# Designing a minibinder against shikimate kinase

The target is bacterial shikimate kinase, an enzyme of the pathway that makes aromatic amino acids. Its site is a largely helical surface where hydrophobic side chains lie among lysines and arginines.

Target sequence: MKSFCFIGLPHSGKSLFGRKISSIINKKYIDTDNIIKKKFNNNNLNDIILNKGEKQYLKEESKVIKHINKNNIILSTGGSAIYCKDGMNHIKNNLNCEIIYLKLSLKEFNNRLIDYNSRGIINPNNLSINNLYEERVYLYNMYKDISFDADNKVELYRKLIKYFN

Starting binder, 84 residues: VKVRLKSEASYQRLKKISRKAIDQYLGKPASEEDVQNLLLFIKSSEGESIEQLKEDIVENYPDMKDEHLEDLFGDLEDLFAEEN

Backbone model:
Amino acid sequence: MKSFCFIGLPHSGKSLFGRKISSIINKKYIDTDNIIKKKFNNNNLNDIILNKGEKQYLKEESKVIKHINKNNIILSTGGSAIYCKDGMNHIKNNLNCEIIYLKLSLKEFNNRLIDYNSRGIINPNNLSINNLYEERVYLYNMYKDISFDADNKVELYRKLIKYFN
Amino acid sequence: VKVRLKSEASYQRLKKISRKAIDQYLGKPASEEDVQNLLLFIKSSEGESIEQLKEDIVENYPDMKDEHLEDLFGDLEDLFAEEN
């Protein structure tokens, strides 16, 4: 009874493929961002981040993650979950998730930030966007068990279907 | 309106819709694997709103031409209206 956790930068496809894969392999899907939105009765995660501030938001995110107590699941986390050491330890050691990193290149990360919205992105060390990218890539690689390139969604979908076959 | 497939006829209709959409997306006849991948992508939205499915298609197939998206979305709306 294996569990899996998708991690990665915003817009890497964690939610899309978390929902698709969980349905395809008939596992329960849990999205920590949805739990947070419900907890604070706000569908806009960026508003929650801005209203609470980064430090308090990360505390709440860690708390949400640590309250998950289910096996045989597909879990998706927010892009900032890798800053929550206790939360990531819970995912790996208590939930026994295989951690799947959906990798965006710097080019695609920048393109998707321009297209969607950079407000409310968690940046605890107040880094430039390029240095924030490098910091996050380091942390995602530290926690991952396996990774897939996420720059081309159609190709990523094809690879994930084969992987979960 | 929710994504639902309740019959073999609706499944075969969805398969035809998926083949047409993927043929248009590729600009050539699709492989059975490509057709099955889109079919499975749509089926995996069962229980979700059609609006969520449309957003998912746009996200996964960003290069699909607007006219082809409109045709696909119209076909899906018709199919799933009959299932609800």
């Amino acid at each position: 009874m294996k569990s899996f956790c998708f991690i990665g930068l915003p817009h890497s496809g964690k939610s899309l493929f978390g929902r698709k894969i969980s349905s395809i392999i008939n596992k329960k899907y849990i999205d920590t961002d949805n739990i947070i939105k419900k907890k604070f009765n706000n569908n806009n995660l960026n508003d929650i981040i801005l209203n609470k501030g980064e430090k308090q938001y990360l505390k709440e995110e860690s708390k949400v993650i640590k309250h998950i107590n289910k096996n045989n699941i597909i879990l998706s986390t927010g892009g900032s979950a890798i800053y929550c050491k206790d939360g990531m330890n819970h995912i790996k050691n208590n939930l026994n998730c295989e951690i799947i990193y959906l990798k965006l290149s710097l080019k695609e990360f920048n393109n998707r930030l321009i297209d969607y919205n950079s407000r409310g992105i968690i940046n605890p060390n107040n880094l430039s966007i390029n240095n924030l990218y490098e910091e996050r890539v380091y942390l995602y690689n530290m926690y991952k068990d396996i990774s897939f390139d996420a720059d081309n969604k159609v190709e990523l979908y094809r690879k994930l279907i084969k992987y979960f076959n | 309106v929710k994504v639902r497939l309740k019959s073999e006829a609706s499944y075969q209709r969805l398969k035809k819709i998926s083949r047409k959409a993927i043929d248009q997306y590729l600009g050539k006849p699709a492989s059975e694997e490509d057709v099955q991948n889109l079919l499975l992508f749509i089926k995996s939205s069962e229980g979700e709103s059609i609006e969520q499915l449309k957003e998912d298609i746009v996200e996964n197939y960003p290069d699909m031409k607007d006219e082809h998206l409109e045709d696909l979305f119209g076909d899906l709306e018709d199919l799933f209206a009959e299932e609800n």

The binder meets the site mainly through its second and third helices. Each design alters the best one so far, the parent, and is compared with it. All structures and outcomes are inferred from computer predictions, not measured.

Design 1. Lysine goes in place of the binder's Glu33, which grazes the target's Arg158 and Lys162 from helix 2. The replacement is predicted to make the binder less sticky. Lys33 finds no steady partner, and the binder's Asn37 loses a backbone hydrogen bond with the target's Tyr157. The basic neighbours probably repel the new charge. The parent stays.

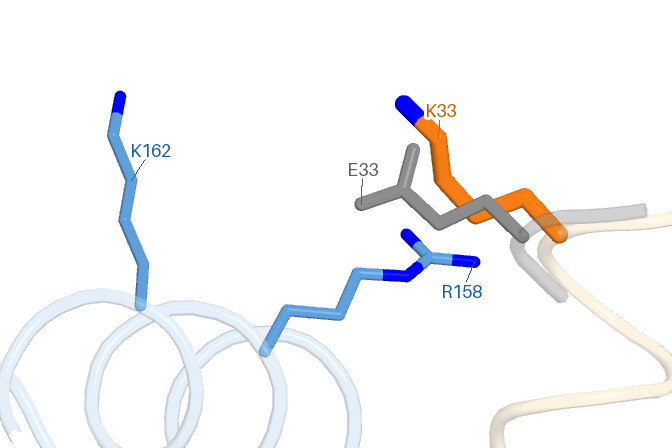
Lysine in place of Glu33 near Arg158 and Lys162, with the old side chain gray, the new one orange and target residues blue. Here and below, any dashes link polar atoms that lie close in one sampled model; some don't hold up in repeat predictions, and the text doesn't count them.

Design 2. The binder's Ser44, in helix 2, rests against the target's Lys20 and Ile24 and shares a backbone hydrogen bond with Ser23. With lysine in its place, engagement will likely be severely impaired. No reliable binding arrangement emerges, perhaps because a long, positive side chain cannot fit beside Lys20. Serine stays.

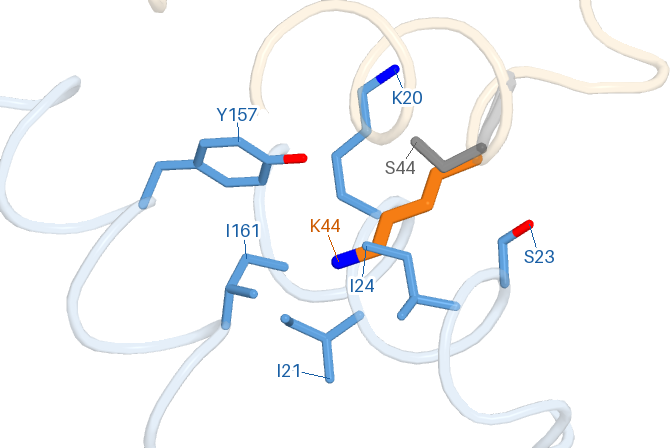
Lysine in place of Ser44, laid onto the parent's pose near the target's Lys20, Ser23 and Ile24.

Design 3. Arginine goes in place of the binder's Glu48, a loop residue that forms a salt bridge with the target's Arg19. This is probably a much worse binder. The model cannot place it with confidence, plausibly because attraction has turned into repulsion. Glutamate stays.

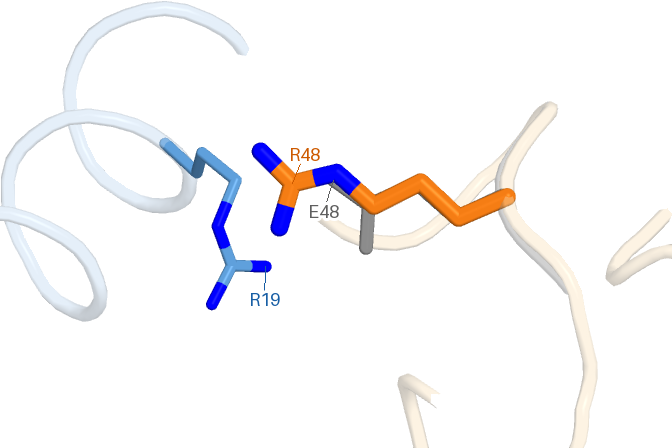
Arginine in place of Glu48, laid onto the parent's pose near the target's Arg19.

Design 4. The binder takes alanine in place of Phe41 and valine in place of Gln52. From helix 2, Phe41 lies against the target's Leu16, Lys20 and Tyr157; from helix 3, Gln52 touches Arg19. The pair renders the binder far less sticky in the prediction, and its position becomes uncertain. Removing the ring could leave a cavity, but the two effects cannot be separated. Neither replacement is kept.

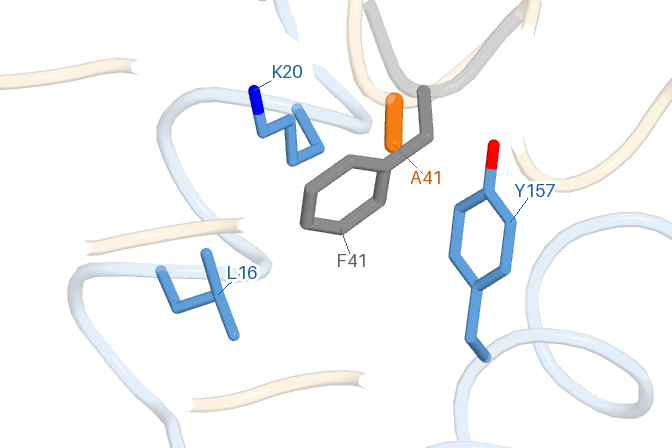
Alanine in place of Phe41, laid onto the parent's pose near the target's Leu16, Lys20 and Tyr157.

Design 5. Methionine goes in place of the same Phe41, and glutamate in place of the binder's Asp56, which touches the target's Leu16 and forms salt bridges with Arg19 and Lys20 from helix 3. Engagement will likely be greatly impaired. No dependable complex forms. Both replacements preserve the general chemistry, so shape and reach may matter, though either could be responsible. The parent stays.

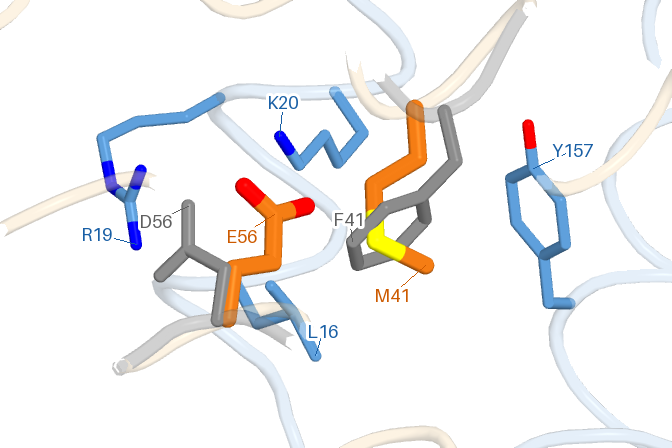
Methionine in place of Phe41 and glutamate in place of Asp56, laid onto the parent's pose near the target's Leu16, Arg19, Lys20 and Tyr157.

Design 6. Phenylalanine goes in place of the binder's Leu40, which leans on the target's Ile24 from helix 2. The prediction marks a much worse binder, with no trustworthy placement. The rigid ring may be too bulky for this spot. Leucine stays.

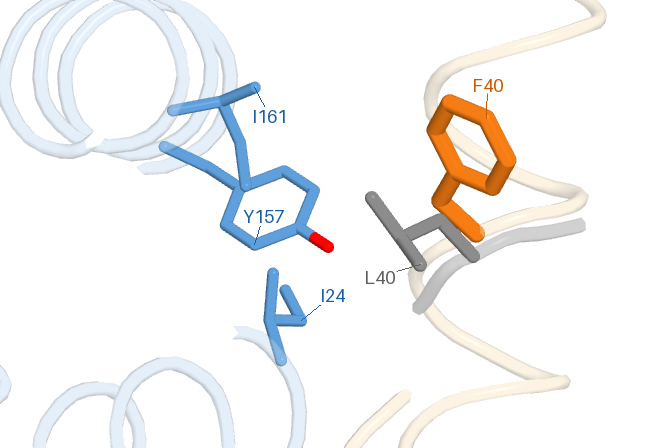
Phenylalanine in place of Leu40, near the target's Ile24, Tyr157 and Ile161.

Design 7. Methionine goes in place of the binder's Leu53, a helix 3 residue that only brushes the target's Lys20. It leaves the modelled binder about as sticky as before. Met53 makes no lasting target contact, and one hydrophobic side chain seems able to stand in for the other. The parent stays.

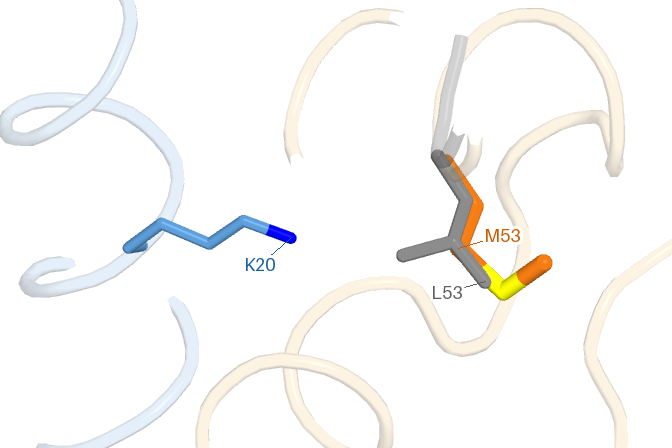
Methionine in place of Leu53, near the target's Lys20.

Design 8. The binder takes isoleucine in place of Glu33, at the fringe of the target's Arg158 and Lys162. Engagement will likely be preserved. Ile33 has no steady target partner. Glutamate thus looks dispensable here, suggesting that lysine's cost comes from its positive charge. With nothing gained, the parent stays.

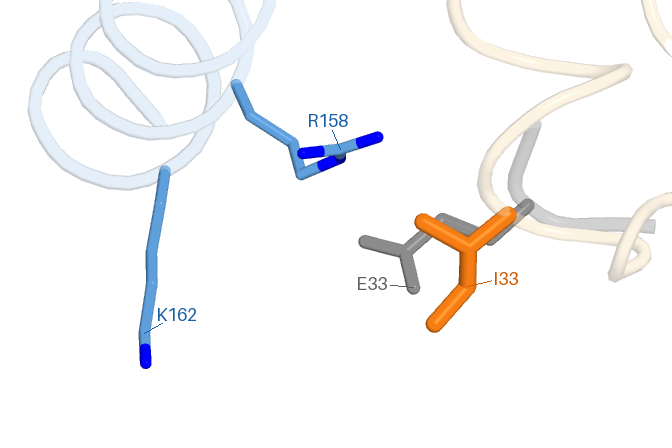
Isoleucine in place of Glu33, near the target's Arg158 and Lys162.

Design 9. Proline goes in place of the binder's Glu48, the loop partner of the target's Arg19. This is probably a far worse binder, and the model settles on no convincing arrangement. Proline may distort the loop, but like arginine it removes the salt bridge, the likely common cause. Glutamate stays.

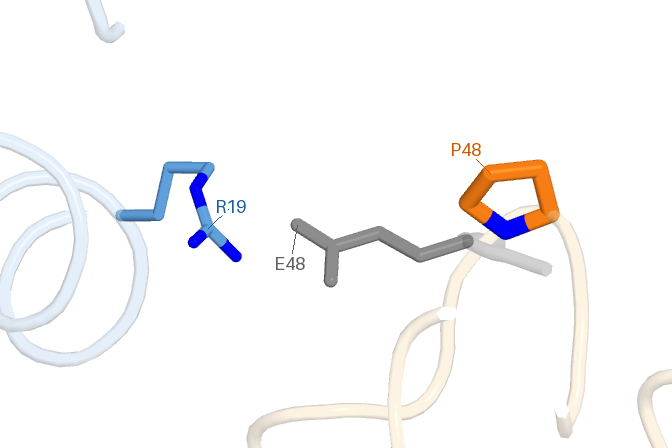
Proline in place of Glu48, laid onto the parent's pose near the target's Arg19.

Design 10. Glycine goes in place of the binder's Pro29, a loop residue with no regular target contact. The replacement renders the binder stickier in the prediction. Gly29 has no target partner either, so contacts do not explain the gain; a freer loop might help the helices settle. This design becomes the parent.

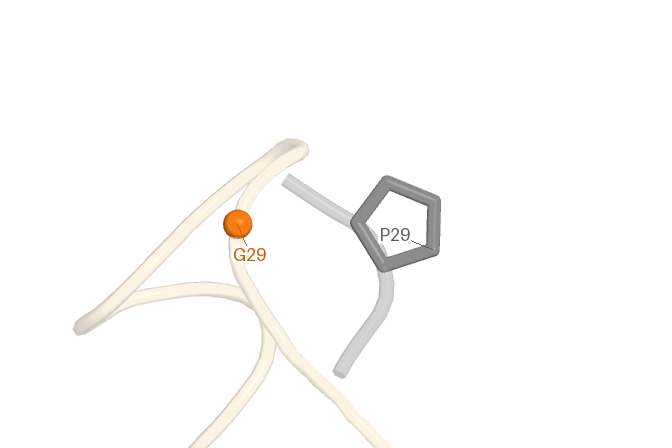
Glycine in place of Pro29, with the old binder laid onto the new pose and no target residue close enough to draw.

Design 11. If the binder takes glutamate in place of Leu53, which skims the target's Lys20, its engagement will likely be severely impaired. No credible complex appears, despite the nearby positive charge. Since methionine is tolerated, this position may need a hydrophobic side chain to support the binder's own fold. Leucine stays.

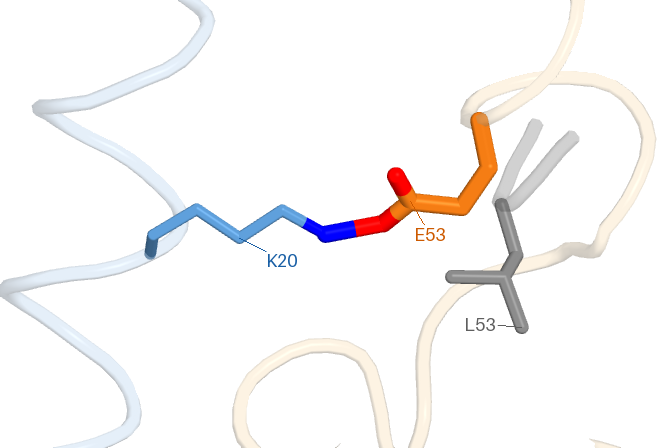
Glutamate in place of Leu53, near the target's Lys20.

Design 12. The binder takes leucine in place of Asn37 and serine in place of Gly74. Asn37, in helix 2, touches the target's Tyr157 and shares a backbone hydrogen bond with it; Gly74, in helix 4, has no steady target contact. The result is probably a better binder. Leu37 keeps both interactions and also reaches Arg158 and Ile161, while Ser74 stays off the interface. Broader hydrophobic packing may help, as may a steadier helix 4, and neither is tested alone. Both replacements enter the parent.

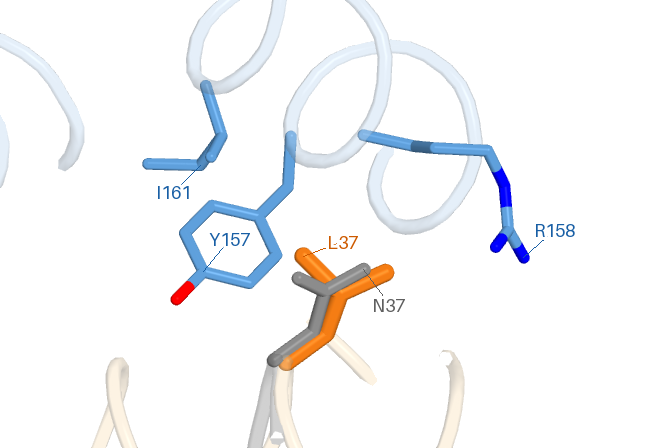
Leucine in place of Asn37, near the target's Tyr157, Arg158 and Ile161.

Design 13. Isoleucine alone goes in place of the binder's Phe41, which spans the target's Leu16, Lys20 and Tyr157. The modelled binder becomes far less sticky. Ile41 retains only the packing on Leu16 and a backbone hydrogen bond with Lys20. The binder shifts, and its Leu37 loses Tyr157 and Arg158; new contacts from its Leu40 and Ser44 do not compensate. The broad ring apparently holds helix 2 in position, which also fits the designs containing alanine or methionine here. Phenylalanine stays.

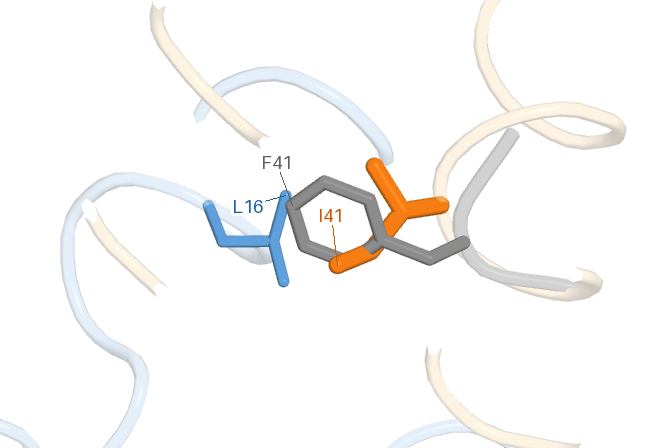
Isoleucine in place of Phe41 near the target's Leu16, with the old binder laid onto the new pose.

Design 14. The binder's Leu40 now lies against the target's Ile24 and Ile161. With arginine in its place, engagement will likely be greatly impaired. Arg40 still touches both isoleucines, but the binder's Leu37 loses Ile161 and its hydrogen bond with Tyr157. Like phenylalanine, arginine may be too large, and it also brings charge to a hydrophobic patch. Leucine stays.

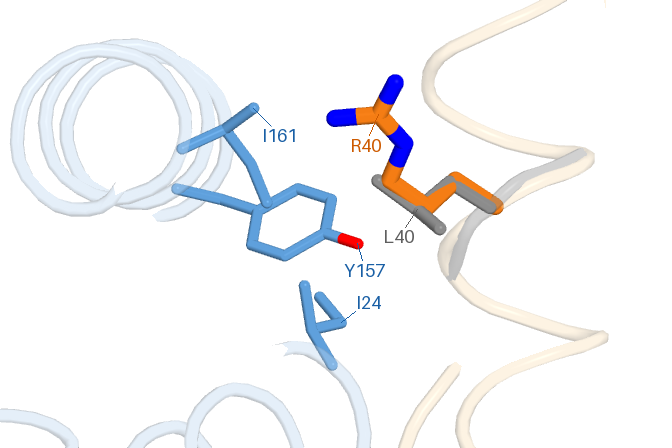
Arginine in place of Leu40, near the target's Ile24, Tyr157 and Ile161.

Design 15. Leucine goes in place of the binder's Asn60, which touches the target's Leu16, Phe17 and Lys153 from helix 3. The prediction marks a better binder. Leu60 keeps Phe17 and Lys153 and trades Leu16 for Val154, and the binder's Glu48 gains a salt bridge with Lys20. The binder's Leu37 loses its Ile161 contact and Tyr157 hydrogen bond, and its Phe41 a hydrogen bond with Lys20. A nonpolar side chain presumably suits this greasy patch enough to outweigh those losses. The replacement is kept.

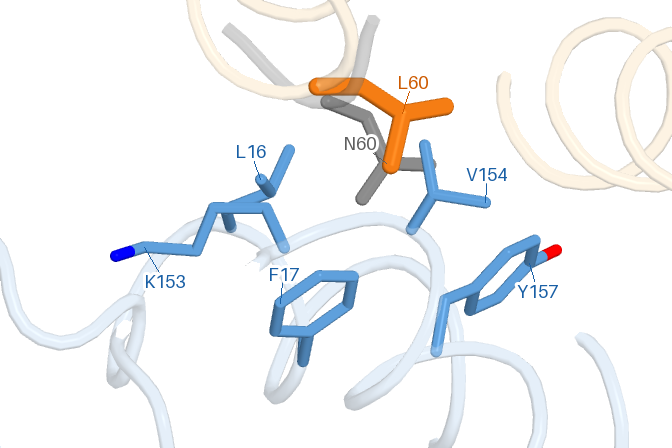
Leucine in place of Asn60, near the target's Leu16, Phe17, Lys153 and Val154.

The best design overall is design 15, carrying Gly29, Leu37, Leu60 and Ser74. It is predicted to bind far better than the starting binder, with a confidently modelled interface.

Final binder: VKVRLKSEASYQRLKKISRKAIDQYLGKGASEEDVQLLLLFIKSSEGESIEQLKEDIVELYPDMKDEHLEDLFSDLEDLFAEEN

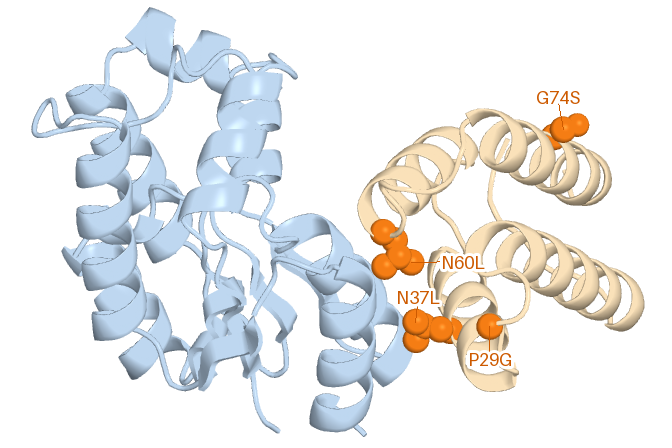
The final complex, with the target pale blue, the binder pale orange and side chains that differ from the start as orange spheres.

Against this target, the predictions favor a closely fitted hydrophobic centre edged with acidic residues. The binder's centre calls for an aromatic ring at 41 across the target's Leu16, Lys20 and Tyr157, leucine at 40 against Ile24 and Ile161, and leucine at 60 against Phe17 and Val154. Leucine at 37 also appears to fit, though it is only tested alongside Ser74. A small residue such as serine seems to suit 44.

At the edge, the binder's Glu48 and Asp56 pair with the target's Arg19 and Lys20, and its Glu33 and Asp34 with Arg158; of these, Glu48 has the clearest support. The predictions also favor a hydrophobic residue at binder position 53 and glycine at 29. They disfavor positive charge at 33, 40, 44 and 48, proline at 48, extra bulk at 40, an acid at 53 and loss of the ring at 41.